The surface this binder covers is mostly loop: a stretch near the target's N-terminus carrying aromatic side chains, a proline-containing segment, and a loop much later in the chain that leads into a helix. The target is a bacterial HIT domain-containing protein, and the binder is a helical minibinder of 89 residues.

Target sequence: MFTNWKGKVMPTVFTSIIKGDLPSHPIWRDDECAAFLSINPITDGHCLVVPIQEVDHWIDVPLSTTGRLLEVASLIGRSQMEAFQPNRIGQMIAGFEVAHTHLHVLPIWGMNDLDFGKAKTKVDHAELEKNAELIRLSLKRFGLKEVVKSFSNQ

Starting binder: SAEAARAIEEFAEELRRLGMQESQVATLKFVLKSMREKAEGNPDDPGIYGRAAELFVLAAEEVLSPDQVRAVLSSPRFERYFRKIILAR

Backbone model:
């Protein structure tokens, strides 16, 4: 199953998710940002908040968009507190695996939950969707209109 | 279609035969089912197979190790199942 697309520029996996070309467990979409669950969560409700614009390294994101990413991360964090009742909400930026800026925003109970080595290797997409819905319902209770269940139009 | 659904299960069984973890299998099935739904909604799109293949490689690279990706992409068996998944009427 070889793809020979010589000369093609492929979008990142996150751009493909945001476009609705690949499936995901969406949370949020606005004009600058999208959010969806990690498929390798460290803790239940582990989200990725990403700019719609493809920028590899987070320090190269336009400053207004960087500000919006943090606003969205904070709003999602409030809903993660309500839905999962952790001790805190943790946030990390690394960027080694996907060349598309992404903020990790996740429920944490201690510093050991800020460790990518603890990402789950047993994934159930039905459980991920249930966790996504808990966050969506909480965001809706806060009155936020940017909550989405799908990145496809309509 | 029943043919596409069987092909997805056959694809998944072949992944298991190669020793992939159930989380890897579950995620690739999630991707394949989504691709089948799009193909059913666009039955006459001449580019559907090529785009689906490119998207599948992109997803597989995020889910599988490099050796596992190579095993899947070099296999005529996986290619036959993938063709059925995308192109079945």
């Amino acid at each position: 199953m070889f793809t020979n697309w010589k000369g093609k520029v492929m979008p990142t996996v996150f751009t493909s998710i945001i476009k609705g070309d690949l499936p995901s467990h969406p949370i949020w979409r606005d004009d600058e940002c999208a959010a969806f669950l990690s498929i390798n969560p460290i803790t239940d409700g582990h989200c990725l908040v990403v700019p719609i614009q493809e920028v590899d390294h987070w320090i190269d994101v336009p400053l207004s968009t960087t500000g919006r990413l943090l606003e969205v991360a904070s709003l999602i964090g409030r809903s993660q507190m309500e839905a999962f009742q952790p001790n805190r909400i943790g946030q990390m930026i690394a960027g080694f695996e996907v060349a598309h800026t992404h903020l990790h925003v996740l429920p944490i109970w201690g510093m050991n939950d800020l460790d990518f080595g603890k990402a789950k290797t047993k994934v159930d997409h039905a459980e991920l969707e249930k966790n996504a819905e808990l966050i969506r319902l909480s965001l809706k209770r806060f009155g936020l209109k940017e909550v989405v269940k799908s990145f496809s139009n309509q | 279609s029943a043919e596409a659904a069987r092909a997805i299960e056959e694809f998944a069984e072949e992944l298991r035969r190669l020793g992939m973890q159930e989380s890897q299998v579950a995620t690739l099935k999630f991707v394949l089912k989504s691709m089948r739904e799009k193909a059913e909604g666009n039955p006459d799109d001449p580019g559907i197979y090529g785009r689906a293949a490119e998207l599948f490689v992109l997803a597989a690279e995020e889910v599988l190790s490099p050796d596992q990706v190579r095993a899947v992409l070099s296999s005529p068996r996986f290619e036959r199942y993938f063709r059925k998944i995308i192109l079945a009427r």

Each design mutates the running best, which at first is the starting binder. All structures and binding outcomes here are computed, not measured.

Binder Gly50, in helix 3, has no stable contact with the target. Does Gly50Glu impair binding?

Result: No, predicted binding improves, and this becomes the running best. The glutamate finds no stable partner either, so the contacts don't explain the gain.

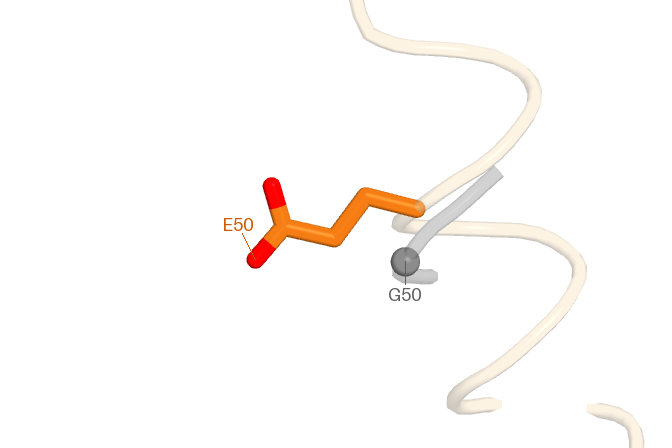
Gly50Glu, with the old residue in gray and the new in orange; target residues, blue in close-ups, are too distant to appear here. Here and below, any dashes link polar atoms that lie close in one sampled model; a bond that most other predictions lack is treated as absent in the text.

Binder Phe30, in helix 2, lies against target Pro23, Ser24, His25 and His125. Binder Glu54, in helix 3, touches target Trp5 and forms a salt bridge with target Lys8. What is the effect of Phe30Thr plus Glu54Ile?

Result: Strongly negative in the prediction, and the pair is dropped. The binder can no longer be placed reliably. Losing the aromatic ring, the charge pair or both could be responsible.

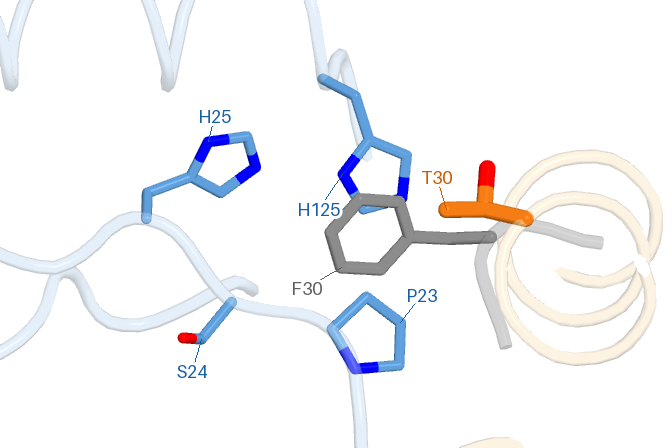
Phe30Thr beside target Pro23, Ser24, His25 and His125.

Binder Ser74, in helix 4, grazes target Thr3. Would the binder hold on more firmly with Ser74Thr?

Result: No, it is predicted to hold about as firmly as before, so serine stays. Threonine makes no lasting contact, though binder Tyr49 now meets target Met1. Position 74 looks peripheral.

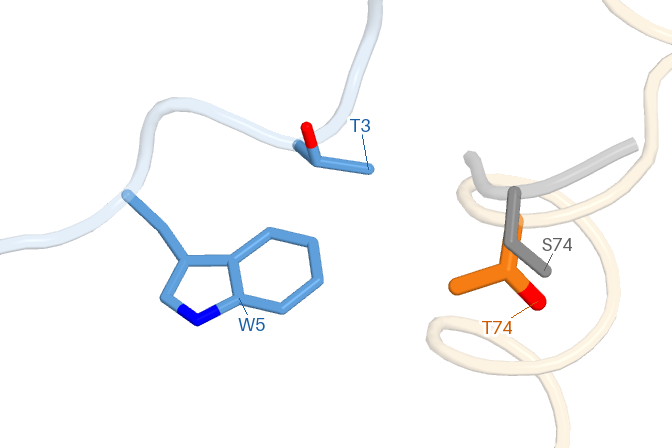
Ser74Thr near target Thr3 and Trp5.

Binder Gly41, in helix 2, has no regular target partner, while Glu62, in helix 3, touches target Val13. How does binding fare with Gly41Lys plus Glu62Tyr?

Result: Predicted binding improves, and both mutations carry forward. Tyr62 reaches target Val13, Phe14, Ile39 and Val98, while Lys41 stays unengaged. Binder Thr27 now rests against target His125, and binder Lys38 trades packing against target Asp21 for a hydrogen bond to its backbone. An aromatic ring plausibly suits that hydrophobic patch better than a carboxylate, but neither mutation is tested alone.

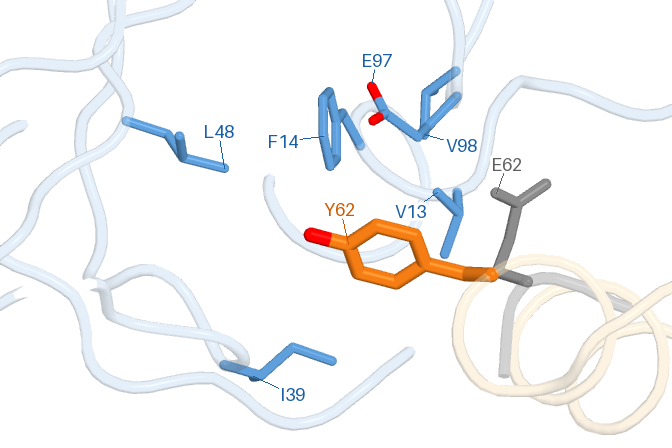
Glu62Tyr among target residues including Val13, Phe14, Ile39 and Val98.

Binder Tyr62 occupies that patch, and Leu73, in helix 4, touches target Phe2. Does Tyr62Arg plus Leu73Arg impair binding?

Result: Yes, modelled binding is impaired, and neither is kept. Arg62 retains target Val13 and Ile39 but loses Phe14 and Val98. Arg73 keeps target Phe2, adding Trp5 and a backbone hydrogen bond with Thr3. Elsewhere, some contacts with target Thr121 and Met10 disappear. Charge in the hydrophobic patch is a likely cost, though either arginine could contribute.

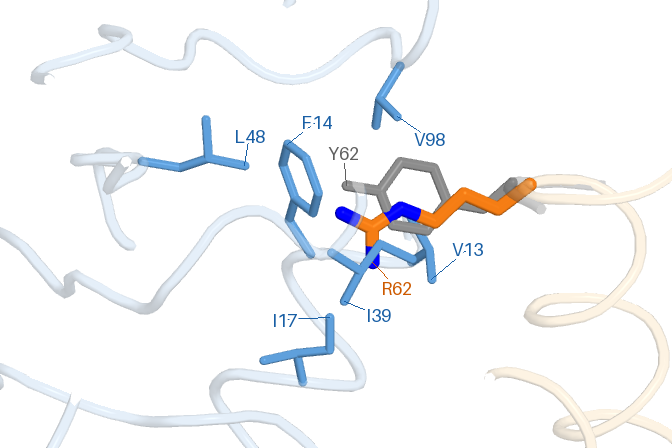
Tyr62Arg among target residues including Val13, Phe14, Ile39 and Val98.

Binder Ser23, in helix 2, lies along target Thr121, Lys122 and Val123, hydrogen bonding to the Thr121 backbone through both its side chain and its own backbone. What is the effect of Ser23Ala?

Result: Neutral, as predicted by the computation, so serine stays. Alanine loses the side-chain bond but preserves the backbone bond and packing, suggesting that the hydroxyl is dispensable.

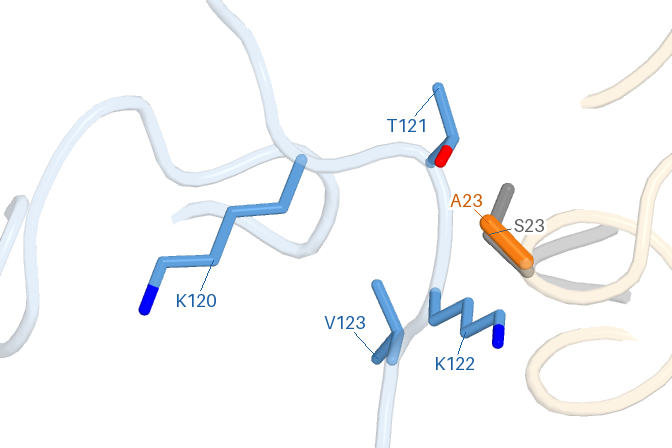
Ser23Ala alongside target Lys120, Thr121, Lys122 and Val123.

Binder Lys38, in helix 2, hydrogen bonds to the backbone of target Gly20 and Asp21. Would Lys38Asn give a firmer hold?

Result: No, the expected hold is about the same, and lysine remains. The shorter asparagine loses those bonds, which may be worth little because water can replace them.

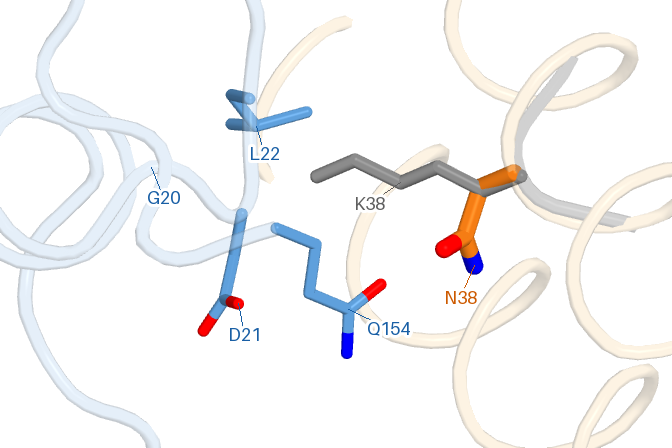
Lys38Asn near target Gly20, Asp21 and Leu22.

Binder Glu50 still has no consistent target contact. What happens to binding with the reversal Glu50Gly?

Result: Predicted binding is essentially unchanged, and the running best keeps glutamate. Glycine makes no stable contact either. The earlier benefit of Glu50 is therefore uncertain, or depends on the surrounding sequence.

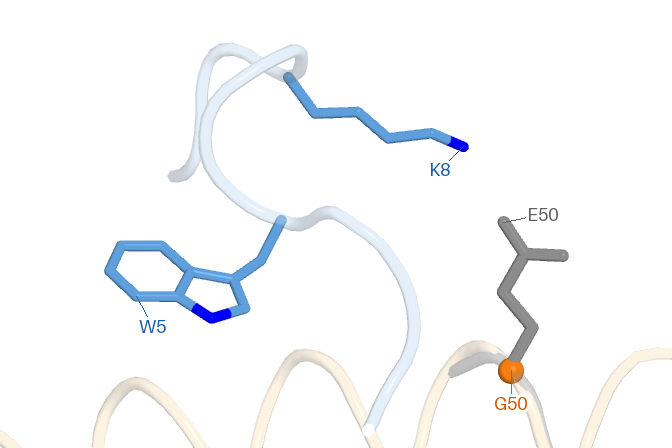
Glu50Gly with target Trp5 and Lys8.

Binder Ala26, in helix 2, brushes target Val123 and His125. Does Ala26Tyr impair binding?

Result: Yes, computed binding is impaired, so alanine stays. Tyrosine still only skims the same residues. Its ring may fit awkwardly here, but the contacts show no clear cause.

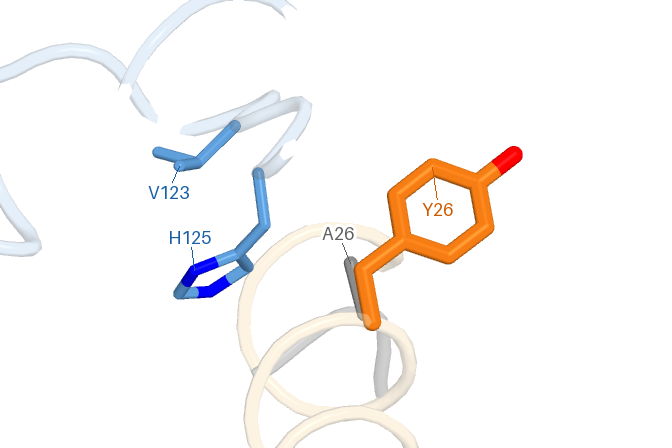
Ala26Tyr beside target Val123 and His125.

Binder Glu22, in helix 2, makes glancing contact with target Thr121 and Lys122. What is the effect of Glu22Pro?

Result: Neutral in the prediction, and it is not adopted. Proline only grazes target Thr121. This position is near the start of the helix, where proline's rigid backbone is often tolerated.

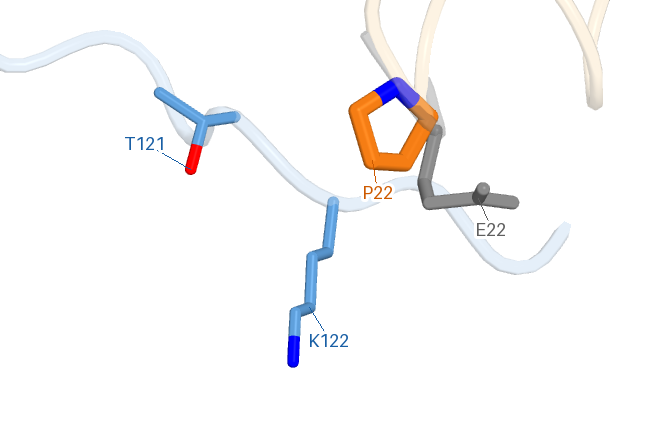
Glu22Pro near target Thr121 and Lys122.

Binder Thr27, in helix 2, touches and hydrogen bonds to target His125. Would the binder hold on more firmly with Thr27Asn?

Result: Yes, it is predicted to hold more firmly, and this becomes the running best. Asparagine keeps the bond to target His125, rests against Ile39, and adds hydrogen bonds to Asn40 and the Ile39 backbone. Binder Ala26 also settles against target Val123. The amide can both donate and accept hydrogen bonds, which probably lets it link these separate stretches of the target.

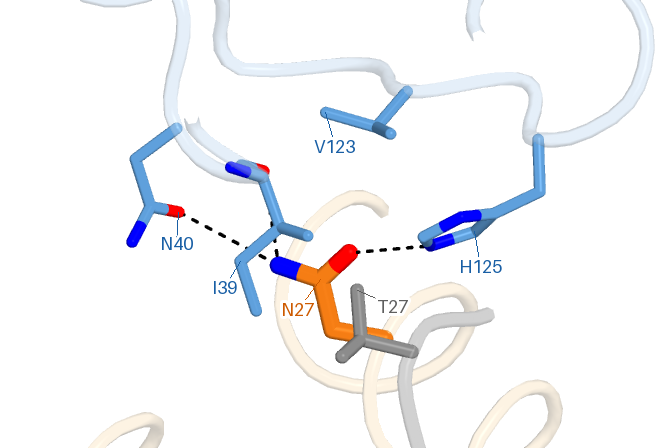
Thr27Asn among target Ile39, Asn40, Val123 and His125.

Binder Glu22 skims target Thr121 and Lys122, while binder Phe30 covers target Pro23, Ser24, His25 and His125. How does binding respond to Glu22Lys plus Phe30Tyr?

Result: Modelled binding is about unchanged, and neither carries forward. Lys22 meets target Lys122. Tyr30 keeps most of the ring's packing and hydrogen bonds to target His25 and the Ser24 backbone. However, binder Val31 loses target Pro23 and binder Glu54 loses target Trp5, so gains and losses may cancel.

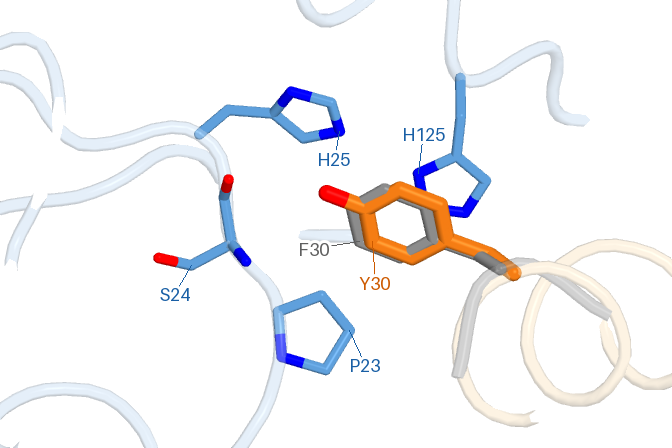
Phe30Tyr beside target Pro23, Ser24, His25 and His125.

Binder Glu79, in helix 5, touches target Met1 and hydrogen bonds to its backbone. Does Glu79Asp impair binding?

Result: No, predicted binding is left intact, though glutamate stays. Aspartate preserves both interactions, and binder Phe82 gains contact with target Met1. Either acidic side chain seems adequate.

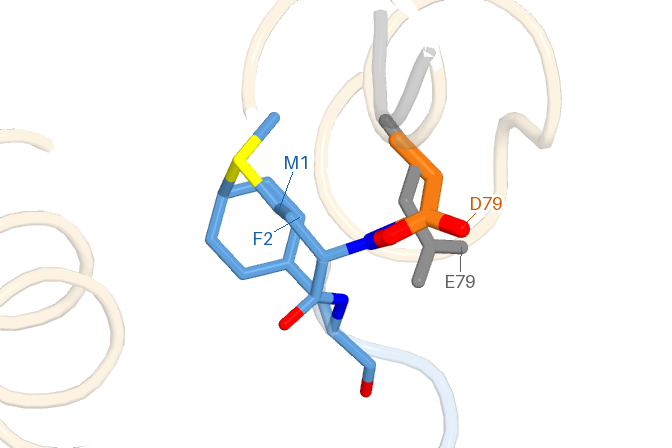
Glu79Asp next to target Met1 and Phe2.

Binder Ala59, in helix 3, lightly contacts target Val13 and Leu22. What is the effect of Ala59Ile?

Result: Neutral for computed binding, so alanine remains. Isoleucine sits more fully against target Leu22. There appears to be room for extra bulk, but little reward.

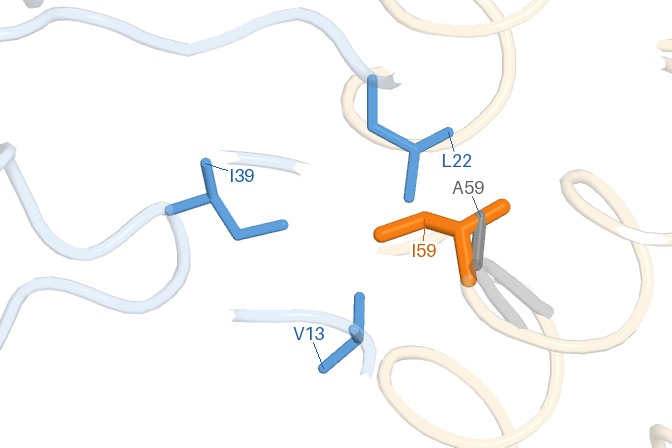
Ala59Ile near target Val13, Leu22 and Ile39.

Binder Glu22 remains at the fringe of target Thr121 and Lys122. Would Glu22Asp tighten the hold?

Result: No, the predicted hold is much as before, and the running best stands. Aspartate lies against target Lys122. With proline also tolerated, and lysine as part of a pair, charge seems unimportant here.

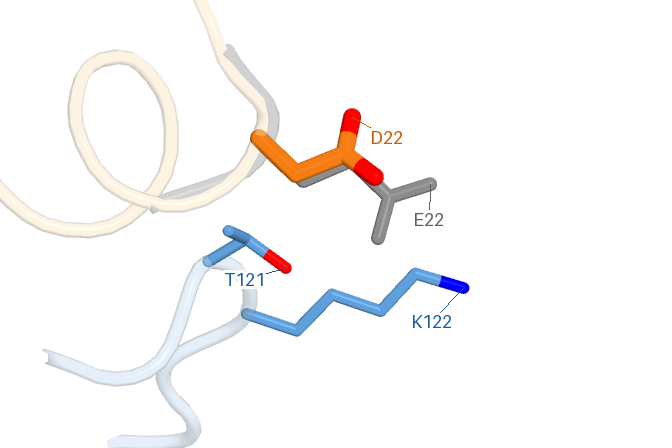
Glu22Asp near target Thr121 and Lys122.

Binder Leu73 leans on target Phe2. What is the binding outcome of Leu73Ala?

Result: Expected binding is about unchanged, and leucine stays. Alanine touches target Trp5 instead, while binder Leu58 shifts from target Met10 to Thr12. The target's N-terminal loop may adjust to the smaller side chain.

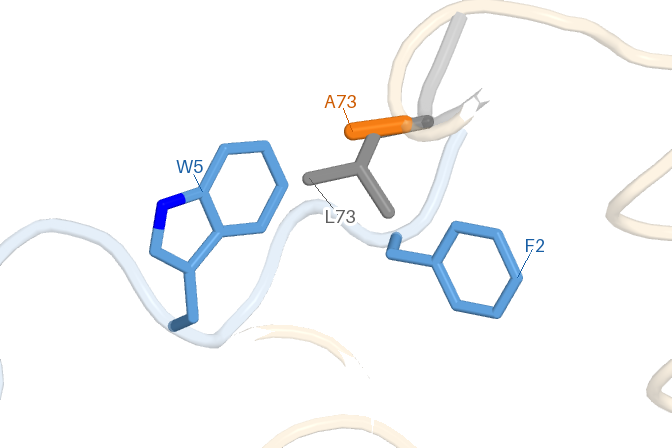
Leu73Ala beside target Phe2 and Trp5.

Binder Glu61, in helix 3, has no lasting contact with the target. Does Glu61Trp impair binding?

Result: No, modelled binding is left intact, but the mutation is not kept. Tryptophan reaches target Phe2, while binder Glu79 loses its hydrogen bond to target Met1, possibly offsetting the new contact.

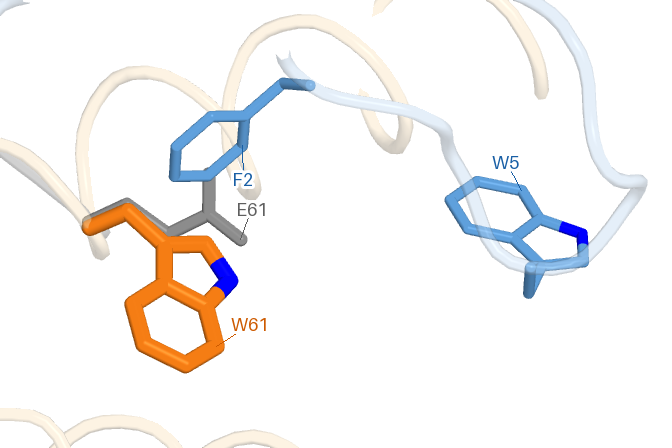
Glu61Trp beside target Phe2 and Trp5.

Binder Asn27 hydrogen bonds to target Asn40, His125 and the Ile39 backbone. What is the effect of Asn27Glu?

Result: Strongly negative for predicted binding, so asparagine stays. Glutamate still touches target Ile39 and bonds to His125, but the hydrogen bonds to Ile39 and Asn40 vanish. Binder Ser23 now bonds to target Thr121 through its side chain instead of its backbone, and binder Ala26 and Glu54 lose target Val123 and Trp5, respectively. Glutamate is longer, charged and unable to donate a side-chain hydrogen bond, which may explain why it fails where neutral threonine and asparagine fit.

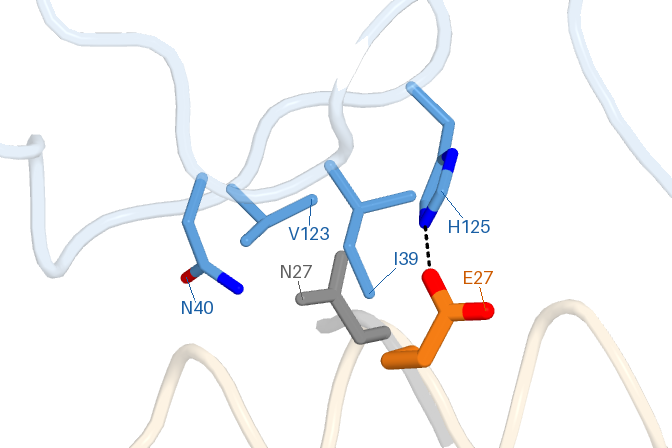
Asn27Glu among target Ile39, Asn40, Val123 and His125.

The overall best design carries Thr27Asn, Gly41Lys, Gly50Glu and Glu62Tyr. It is predicted to bind far better than the starting binder, with a confidently modelled interface.

Final binder: SAEAARAIEEFAEELRRLGMQESQVANLKFVLKSMREKAEKNPDDPGIYERAAELFVLAAEYVLSPDQVRAVLSSPRFERYFRKIILAR

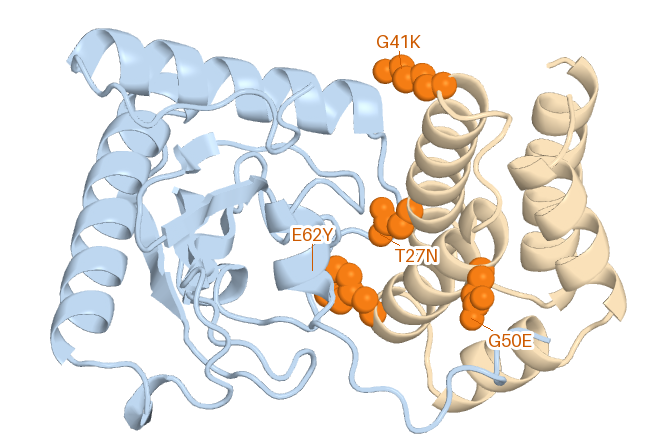
The final complex, with the target in pale blue, the binder in pale orange and the mutated side chains as orange spheres.

Against this target, the predictions favor an interface carried mainly by binder helices 2 and 3. The clearest preference is a compact, neutral amide at position 27, linking target Ile39, Asn40 and His125. Paired mutations suggest an aromatic ring at 62 for the patch around target Phe14 and Val98. They also support keeping phenylalanine or tyrosine at 30, over target Pro23 and His25, together with glutamate at 54, opposite target Lys8. Binder helices 4 and 5 help cover the target's N-terminus and tolerate modest changes.

Binder positions 22, 23, 38, 59 and 61 accept the substitutions tried without predicted gain. The predictions favor avoiding glutamate at 27, a bulky ring at 26, arginines at 62 and 73 together, and the combined loss of the ring at 30 and the acid at 54.